Q: The target is UPF0122 protein SALLE_v1c06640 from Spiroplasma: MTSNFEKNDHVIELFDIYKNFLTTKQKQYFEFYFFEDFSLQEIAEEHQISRAAVSDSIKNAIKLLEECEEKVKLLKITQSIRNILEEYKDDADNKIKELINKIEKEI

The starting nanobody, numbered sequentially along the chain, is: EVQLVESGGGLVQAGGSLRLFCAASGFSVSRYLIAWLRQAPGKRREWVALITITGGAYYADSVKDRFTISRDNAKNTVSLQMNSLKPEDTAIYFCARRISSNKLLWGQGTQVTVSS

Predicted structure:
């Protein structure tokens, strides 16, 4: 059986970047589902709401995270910069290696 | 060909520490979400920790504040520092990344045994 994390690593990347745009409830339900591997039913029982309401909250959270990335593209930009840095690592002298290291710390 | 190789496992007394290493070949660890998972005998595989492309670290509740995941881009490795080990941490530990929507790349694993 595959954990919820194993199916959804892209959404976890977006959550890491954009989680502060989610409501407290959206963040809690997302964390229980993806990080604690709770079922939708278990989250619903714990919070005394319907399974459908939990499912809708998680779906809406994911949609918001995807909309943030569509507009801001911070994950895409970070990936692109890392790809460029990888092109130079093997051929870089010590100054360029230090520059690469400094850039990697910021992104 | 892409590979992950886990190392650093062993026998340790409860309360002790151990550091695991995940060495990648054929791809850069800086470009993928990397996770540690573990499986104890007769139990299902569970996730332990993950590190995102942008450096965010996340942990299962059972290991939070005791384990630390980190990435070394120069060595192309991900490590898991395990402190305050308990007998219930005994398991085979695997590092993993996704290669397709339904498939993980992971190695042979490294055994961690925590004695009381």
């Amino acid at each position: 059986m595959t954990s919820n994390f194993e199916k959804n690593d892209h959404v976890i990347e977006l959550f890491d970047i954009y989680k502060n745009f989610l409501t407290t409830k959206q963040k809690q339900y997302f964390e229980f589902y993806f990080f604690e591997d709770f079922s939708l039913q278990e989250i619903a029982e714990e919070h005394q709401i319907s399974r459908a309401a939990v499912s809708d909250s998680i779906k809406n959270a994911i949609k918001l995270l995807e909309e943030c990335e569509e507009k801001v593209k911070l994950l895409k930009i970070t990936q692109s910069i890392r790809n460029i840095l990888e092109e130079y690592k093997d051929d870089a002298d010590n100054k360029i290696k230090e520059l690469i290291n400094k850039i990697e710390k910021e992104i | 060909e892409v590979q992950l190789v886990e190392s650093g496992g062993g026998l340790v007394q409860a309360g002790g520490s151990l550091r695991l290493f995940c060495a990648a070949s054929g791809f850069s660890v800086s470009r993928y979400l990397i996770a540690w998972l573990r499986q104890a005998p007769g139990k299902r595989r569970e996730w332990v920790a993950l590190i995102t492309i942008t450096g965010g670290a996340y942990y299962a509740d059972s290991v939070k504040d005791r384990f630390t995941i980190s990435r070394d881009n120069a060595k192309n490795t991900v490590s898991l520092q395990m402190n305050s080990l308990k007998p219930e941490d005994t398991a085979i530990y695997f590092c993993a990344r996704r290669i397709s929507s339904n498939k993980l790349l992971w190695g042979q694993g490294t055994q961690v045994t925590v004695s009381s």

A: Every structure and effect here comes from comparing computed models, not from measurement.

Q: What happens when the binder takes R31Y in CDR1 and R98W in CDR3?

A: Predicted affinity falls sharply. Binder R31 hydrogen-bonds to target N83 and rests against E86. Binder R98 forms a salt bridge with target D9 and hydrogen-bonds to the backbone of F5 and E6. Aromatic rings cannot supply that positive charge, but the mutant has no reliable pose, and the two effects cannot be separated.

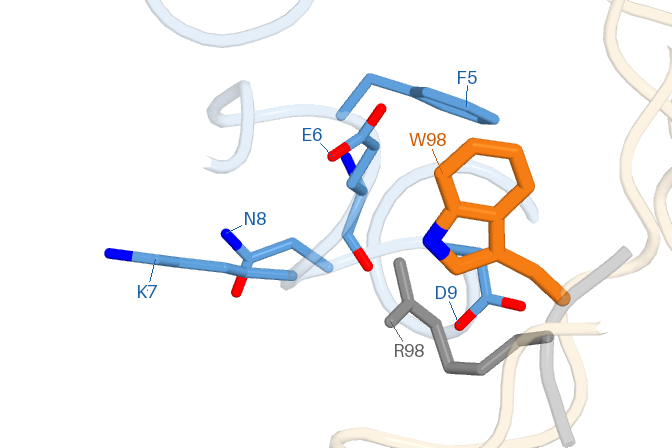
R98W overlaid on the earlier pose by target F5 to D9, with the old side chain gray, the new one orange and target residues blue. Each close-up shows one of several predicted models, with close polar atoms joined by dashes; only those that persist from model to model count as bonds in the text.

Q: And R98G alone?

A: Predicted affinity again drops steeply, with no dependable placement of the binder. Glycine removes the side chain that pairs with target D9 and lies along E6 and K7, which suggests that this arginine anchors CDR3.

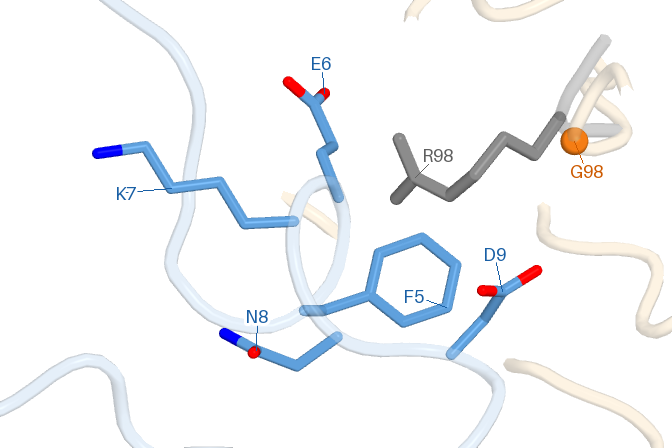
R98G overlaid on the earlier pose, with target F5 to D9.

Q: What about L33M in CDR1 with T52S in CDR2?

A: The fall in predicted affinity is large. Binder L33 sits against target F5, D9, I12 and E13, while binder T52 touches E13 and hydrogen-bonds to D16. Methionine is more flexible and serine lacks a methyl group, so either might loosen the fit. The pose is too uncertain to tell.

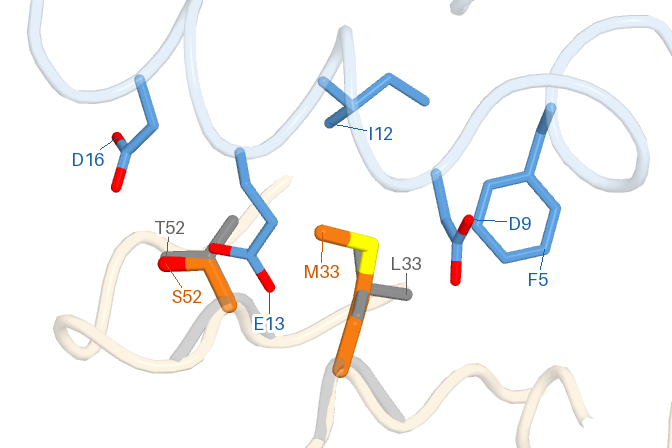
L33M and T52S overlaid on the earlier pose, with target F5, D9, I12, E13 and D16.

Q: How does Y58K, in CDR2, fare?

A: Predicted affinity falls far, and no trustworthy pose emerges. Binder Y58 lies against target F15, D16 and F35 and hydrogen-bonds to D16 and K19. Lysine probably cannot replace the ring, and it could bring a positive charge near target K19.

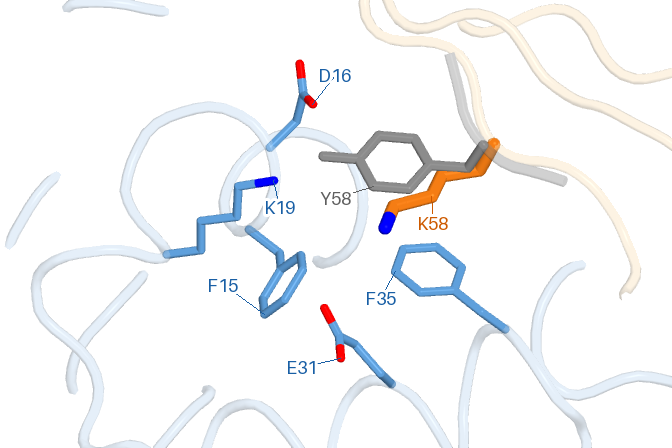
Y58K with target F15, D16, K19, E31 and F35.

Q: What does R31N do together with T54R in CDR2?

A: Predicted affinity rises greatly, and this mutant becomes the baseline. Binder T54 hydrogen-bonds to target D16 and touches I17 and T78. Arginine instead hydrogen-bonds to T78 and extends the packing to L74. Binder N31 gives up the old contact with target E86 and only grazes R82 and N83, while binder S30 gains a backbone hydrogen bond with R82. Arginine's reach may help, but neither change is isolated.

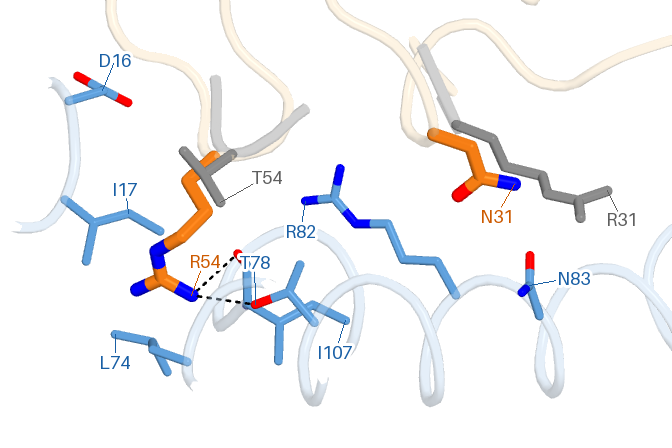
T54R and R31N with target residues including D16, I17, L74, T78, R82 and N83.

Q: On that baseline, what does Y58I do?

A: It lowers predicted affinity. Of the tyrosine's target partners, isoleucine keeps only F35. Binder G56 also loses its backbone hydrogen bond to target D16, though binder L37 gains contact with F5. A hydrophobic side chain alone seems insufficient here.

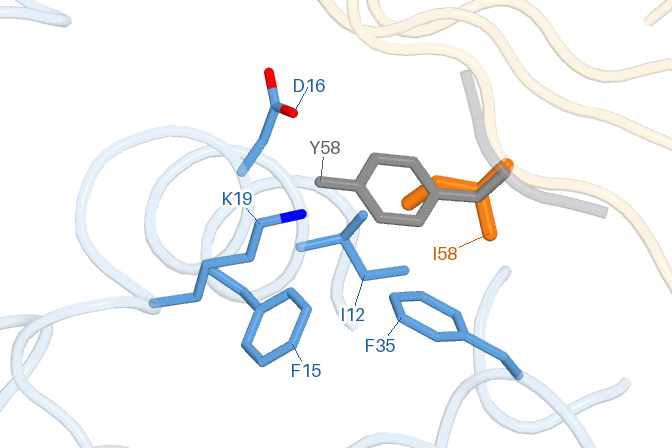
Y58I with target I12, F15, D16, K19 and F35.

Q: Suppose the binder gets Y32R in CDR1 and G56R in CDR2?

A: Predicted affinity falls heavily. Binder position 32 only brushes target E13 with either residue. At 56, the backbone hydrogen bond to target D16 gives way to an arginine lying against D16, near the like charge of K19. Binder I53 also loses its hold on target L75 and R82. Repulsion or crowding may contribute, though Y32R cannot be excluded.

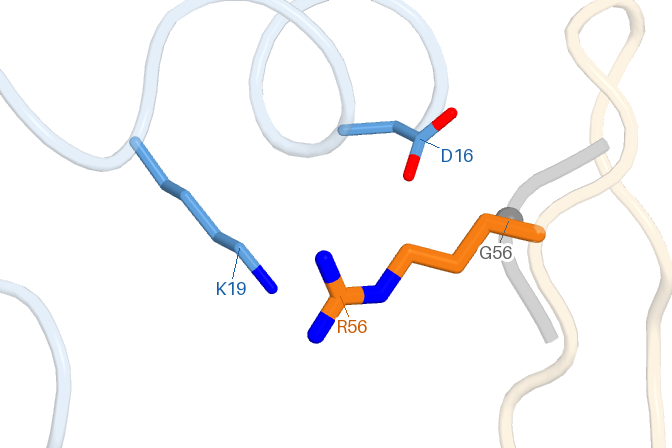
G56R with target D16 and K19.

Q: What about L33T?

A: Predicted affinity holds about level, so the baseline stays. Threonine keeps target F5 and D9 and trades packing on I12 for a hydrogen bond to E13. That bond may offset the losses, which include hydrogen bonds from binder W47 to target F35 and binder G56 to target D16.

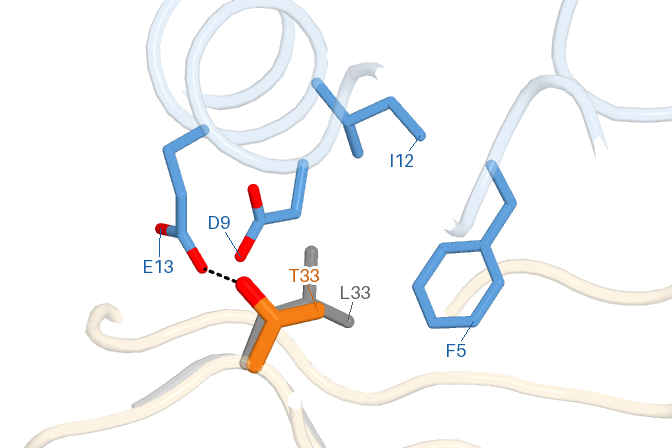
L33T with target F5, D9, I12 and E13.

Q: And L33I with A35I, also in CDR1?

A: Predicted affinity rises, and both changes enter the baseline. Binder I33 keeps target D9 and I12 and picks up E13, while both changed positions lose F5. Binder I35 has no consistent target partner. The binder shifts, its framework R44 forming a salt bridge with target E42 and its W47 meeting E36, at the cost of some other contacts. The gain may come from this reseating as a whole.

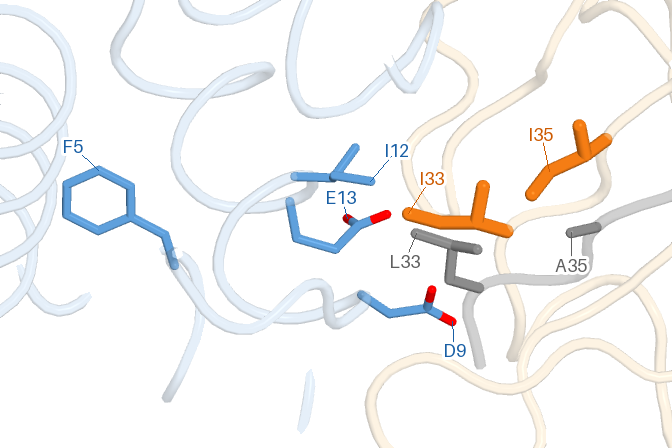
L33I and A35I with target F5, D9, I12 and E13.

Q: What if I33L and R54T restore those two starting residues?

A: Predicted affinity takes a large fall. In the current baseline, binder R54 forms a salt bridge with target D16, hydrogen-bonds to its backbone and packs against D16 and I17. Threonine offers only a hydrogen bond to D16. Leucine at binder 33 loses target E13, although binder T52 regains it. The missing charge pair is a plausible cause, but not an isolated one.

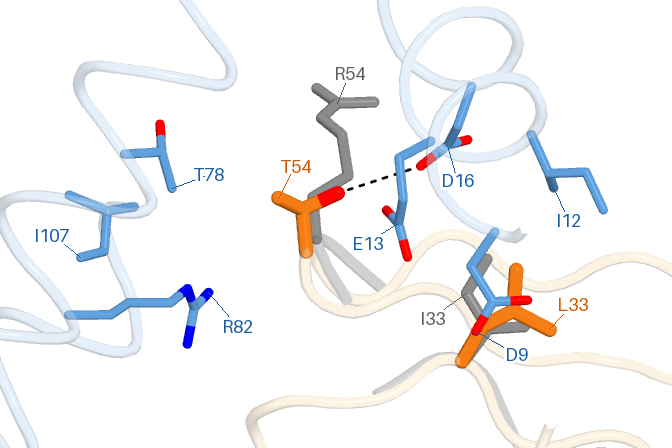
R54T and I33L with target residues including D9, I12, E13 and D16.

Q: How about I53P in CDR2?

A: Predicted affinity goes up, making this the baseline. Proline keeps the packing against target E13 and R82 but, having no backbone NH, lacks the hydrogen bond to E13. The contacts do not explain the gain; perhaps proline steadies the loop.

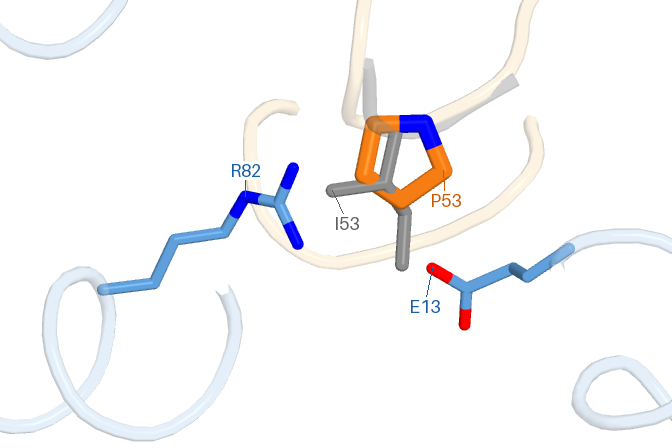
I53P with target E13 and R82.

Q: What does G56K do?

A: Predicted affinity drops sharply. Binder G56 hardly meets target D16, and lysine lies against it without forming a salt bridge. Elsewhere, binder D61 comes near the like charge of target E36. Together with the G56R mutant, this suggests that a long positive side chain fits poorly, or that the loop needs glycine's backbone freedom.

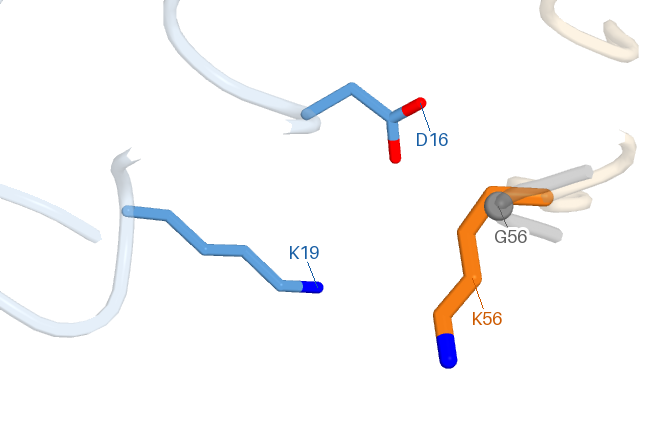
G56K with target D16 and K19.

Q: And N31R with I33Y?

A: There is a steep fall in predicted affinity, with no credible pose. In the baseline, binder N31 now hydrogen-bonds to target E86, and binder I33 fits against D9, I12 and E13. Tyrosine may be too bulky there, but the arginine could also contribute.

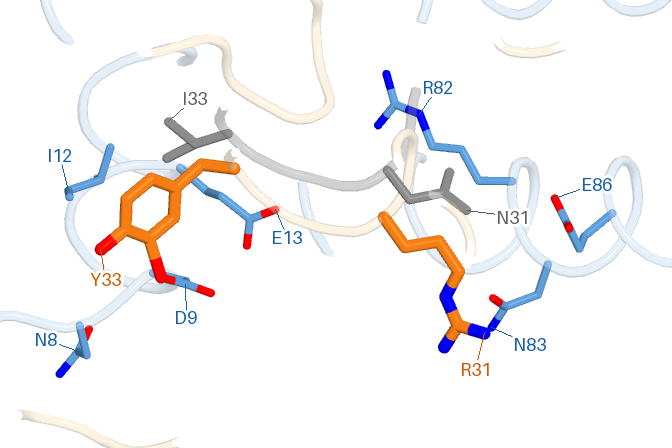
I33Y and N31R with target residues including D9, I12, E13 and E86.

Q: What about I33M with R54L?

A: Predicted affinity falls a long way, and the binder's placement becomes uncertain. Leucine cannot make the arginine's salt bridge or side-chain hydrogen bond with target D16. Methionine replaces the compact, branched group beside target I12. Either could matter.

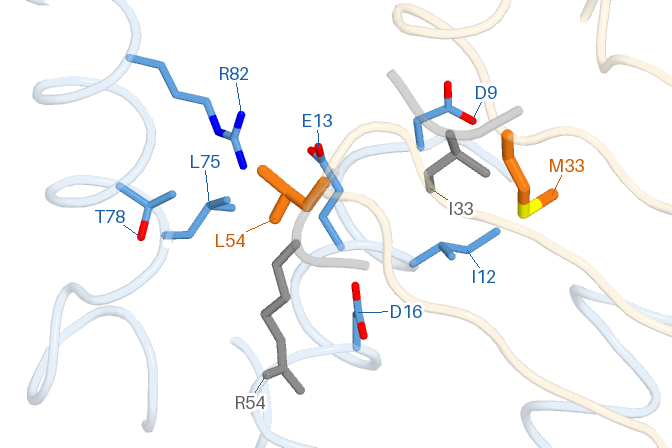
R54L and I33M with target residues including D9, I12, E13 and D16.

Q: How do S28T in CDR1 and S100F in CDR3 fare?

A: Predicted affinity falls. Binder T28 keeps serine's hydrogen bond to target E86, and neither residue at binder 100 makes lasting target contact. However, binder S30 loses its hydrogen bonds to target K89 and E104, so the cost may be indirect.

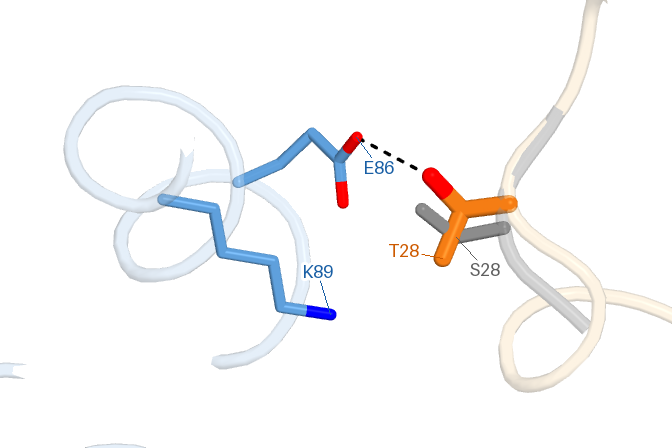
S28T with target E86 and K89.

Q: What happens with I33L and R54H?

A: The loss of predicted affinity is large. Histidine, shorter and usually neutral, leaves target D16 and I17 for Q79. Binder L33 gains a backbone hydrogen bond to target D9 but loses E13. The binder moves, making new contacts with target F34 and F38, while its S28 and S30 lose their bonds to E86, K89 and E104. This again hints that the D16 pairing matters, though I33L accompanies the change.

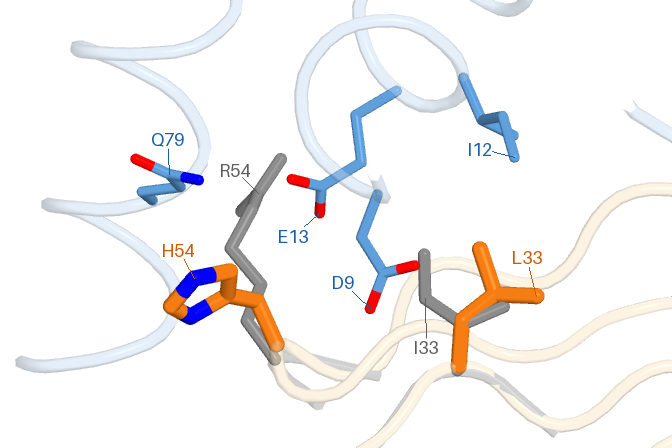
R54H and I33L with target D9, I12, E13 and Q79, the old binder overlaid on the new pose.

Q: And Y58R?

A: Predicted affinity falls steeply, leaving no reliable pose. Arginine can donate hydrogen bonds, but it probably cannot match tyrosine's fit against target F15 and F35, and target K19 may repel it.

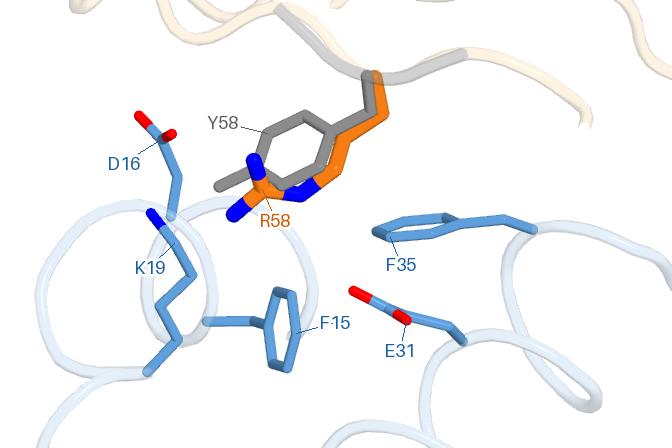
Y58R with target F15, D16, K19, E31 and F35.

Q: What about Y58K with R98W?

A: Predicted affinity falls greatly, and the pose is unresolved. The binder gives up both the ring against target F15 and F35 and the arginine that now packs along K7 and N8 and pairs with D9. Y58K alone is costly in the starting design, so tryptophan's share is unknown.

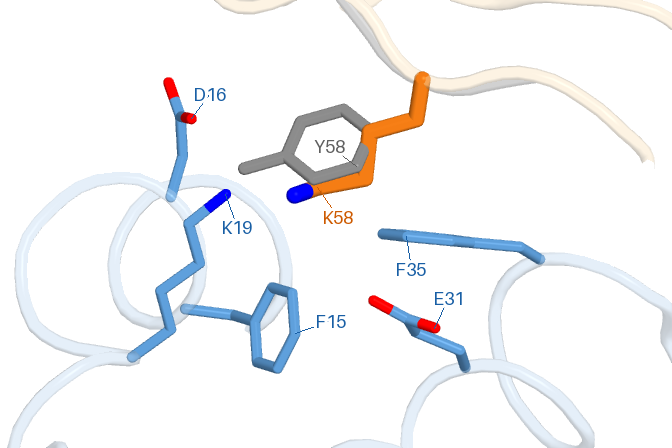
Y58K overlaid on the earlier pose, with target F15, D16, K19, E31 and F35.

Q: Which design comes out best overall?

A: The one carrying R31N, L33I, A35I, I53P and T54R, with a confidently modelled interface and predicted affinity far above the start: EVQLVESGGGLVQAGGSLRLFCAASGFSVSNYIIIWLRQAPGKRREWVALITPRGGAYYADSVKDRFTISRDNAKNTVSLQMNSLKPEDTAIYFCARRISSNKLLWGQGTQVTVSS

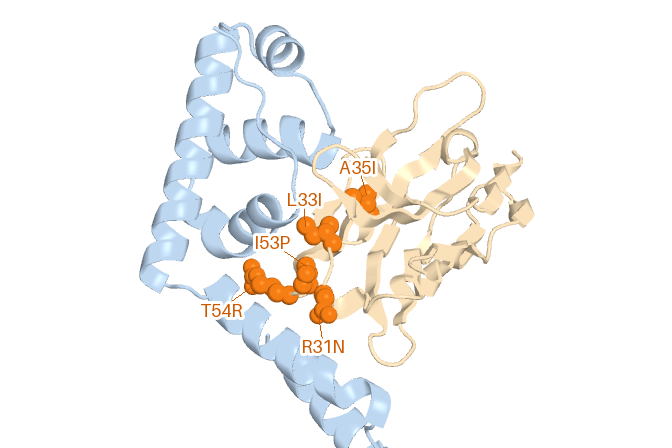
The final complex, with the target pale blue, the binder pale orange and side chains that differ from the start as orange spheres.

Q: What does this target want from a binder?

A: The predictions favor positive side chains reaching the target's aspartates: binder R98 at D9 and R54 at D16, although the evidence for R54 comes only from paired changes. They favor tyrosine at binder 58, packing against target F15 and F35 while hydrogen-bonding to D16 and K19.

Binder 33 appears to suit a compact, branched residue beside target D9, I12 and E13, best as isoleucine accompanied by I35. Proline is favored at binder 53, against target E13 and R82. Small polar residues at binder 28, 30 and 31 supply modelled hydrogen bonds to target E86, K89 and E104.

The predictions argue against replacing binder Y58 or R98, and against long positive side chains at binder 56 or 58, near target K19. Methionine or tyrosine at binder 33 also looks risky, though each appears only alongside another change.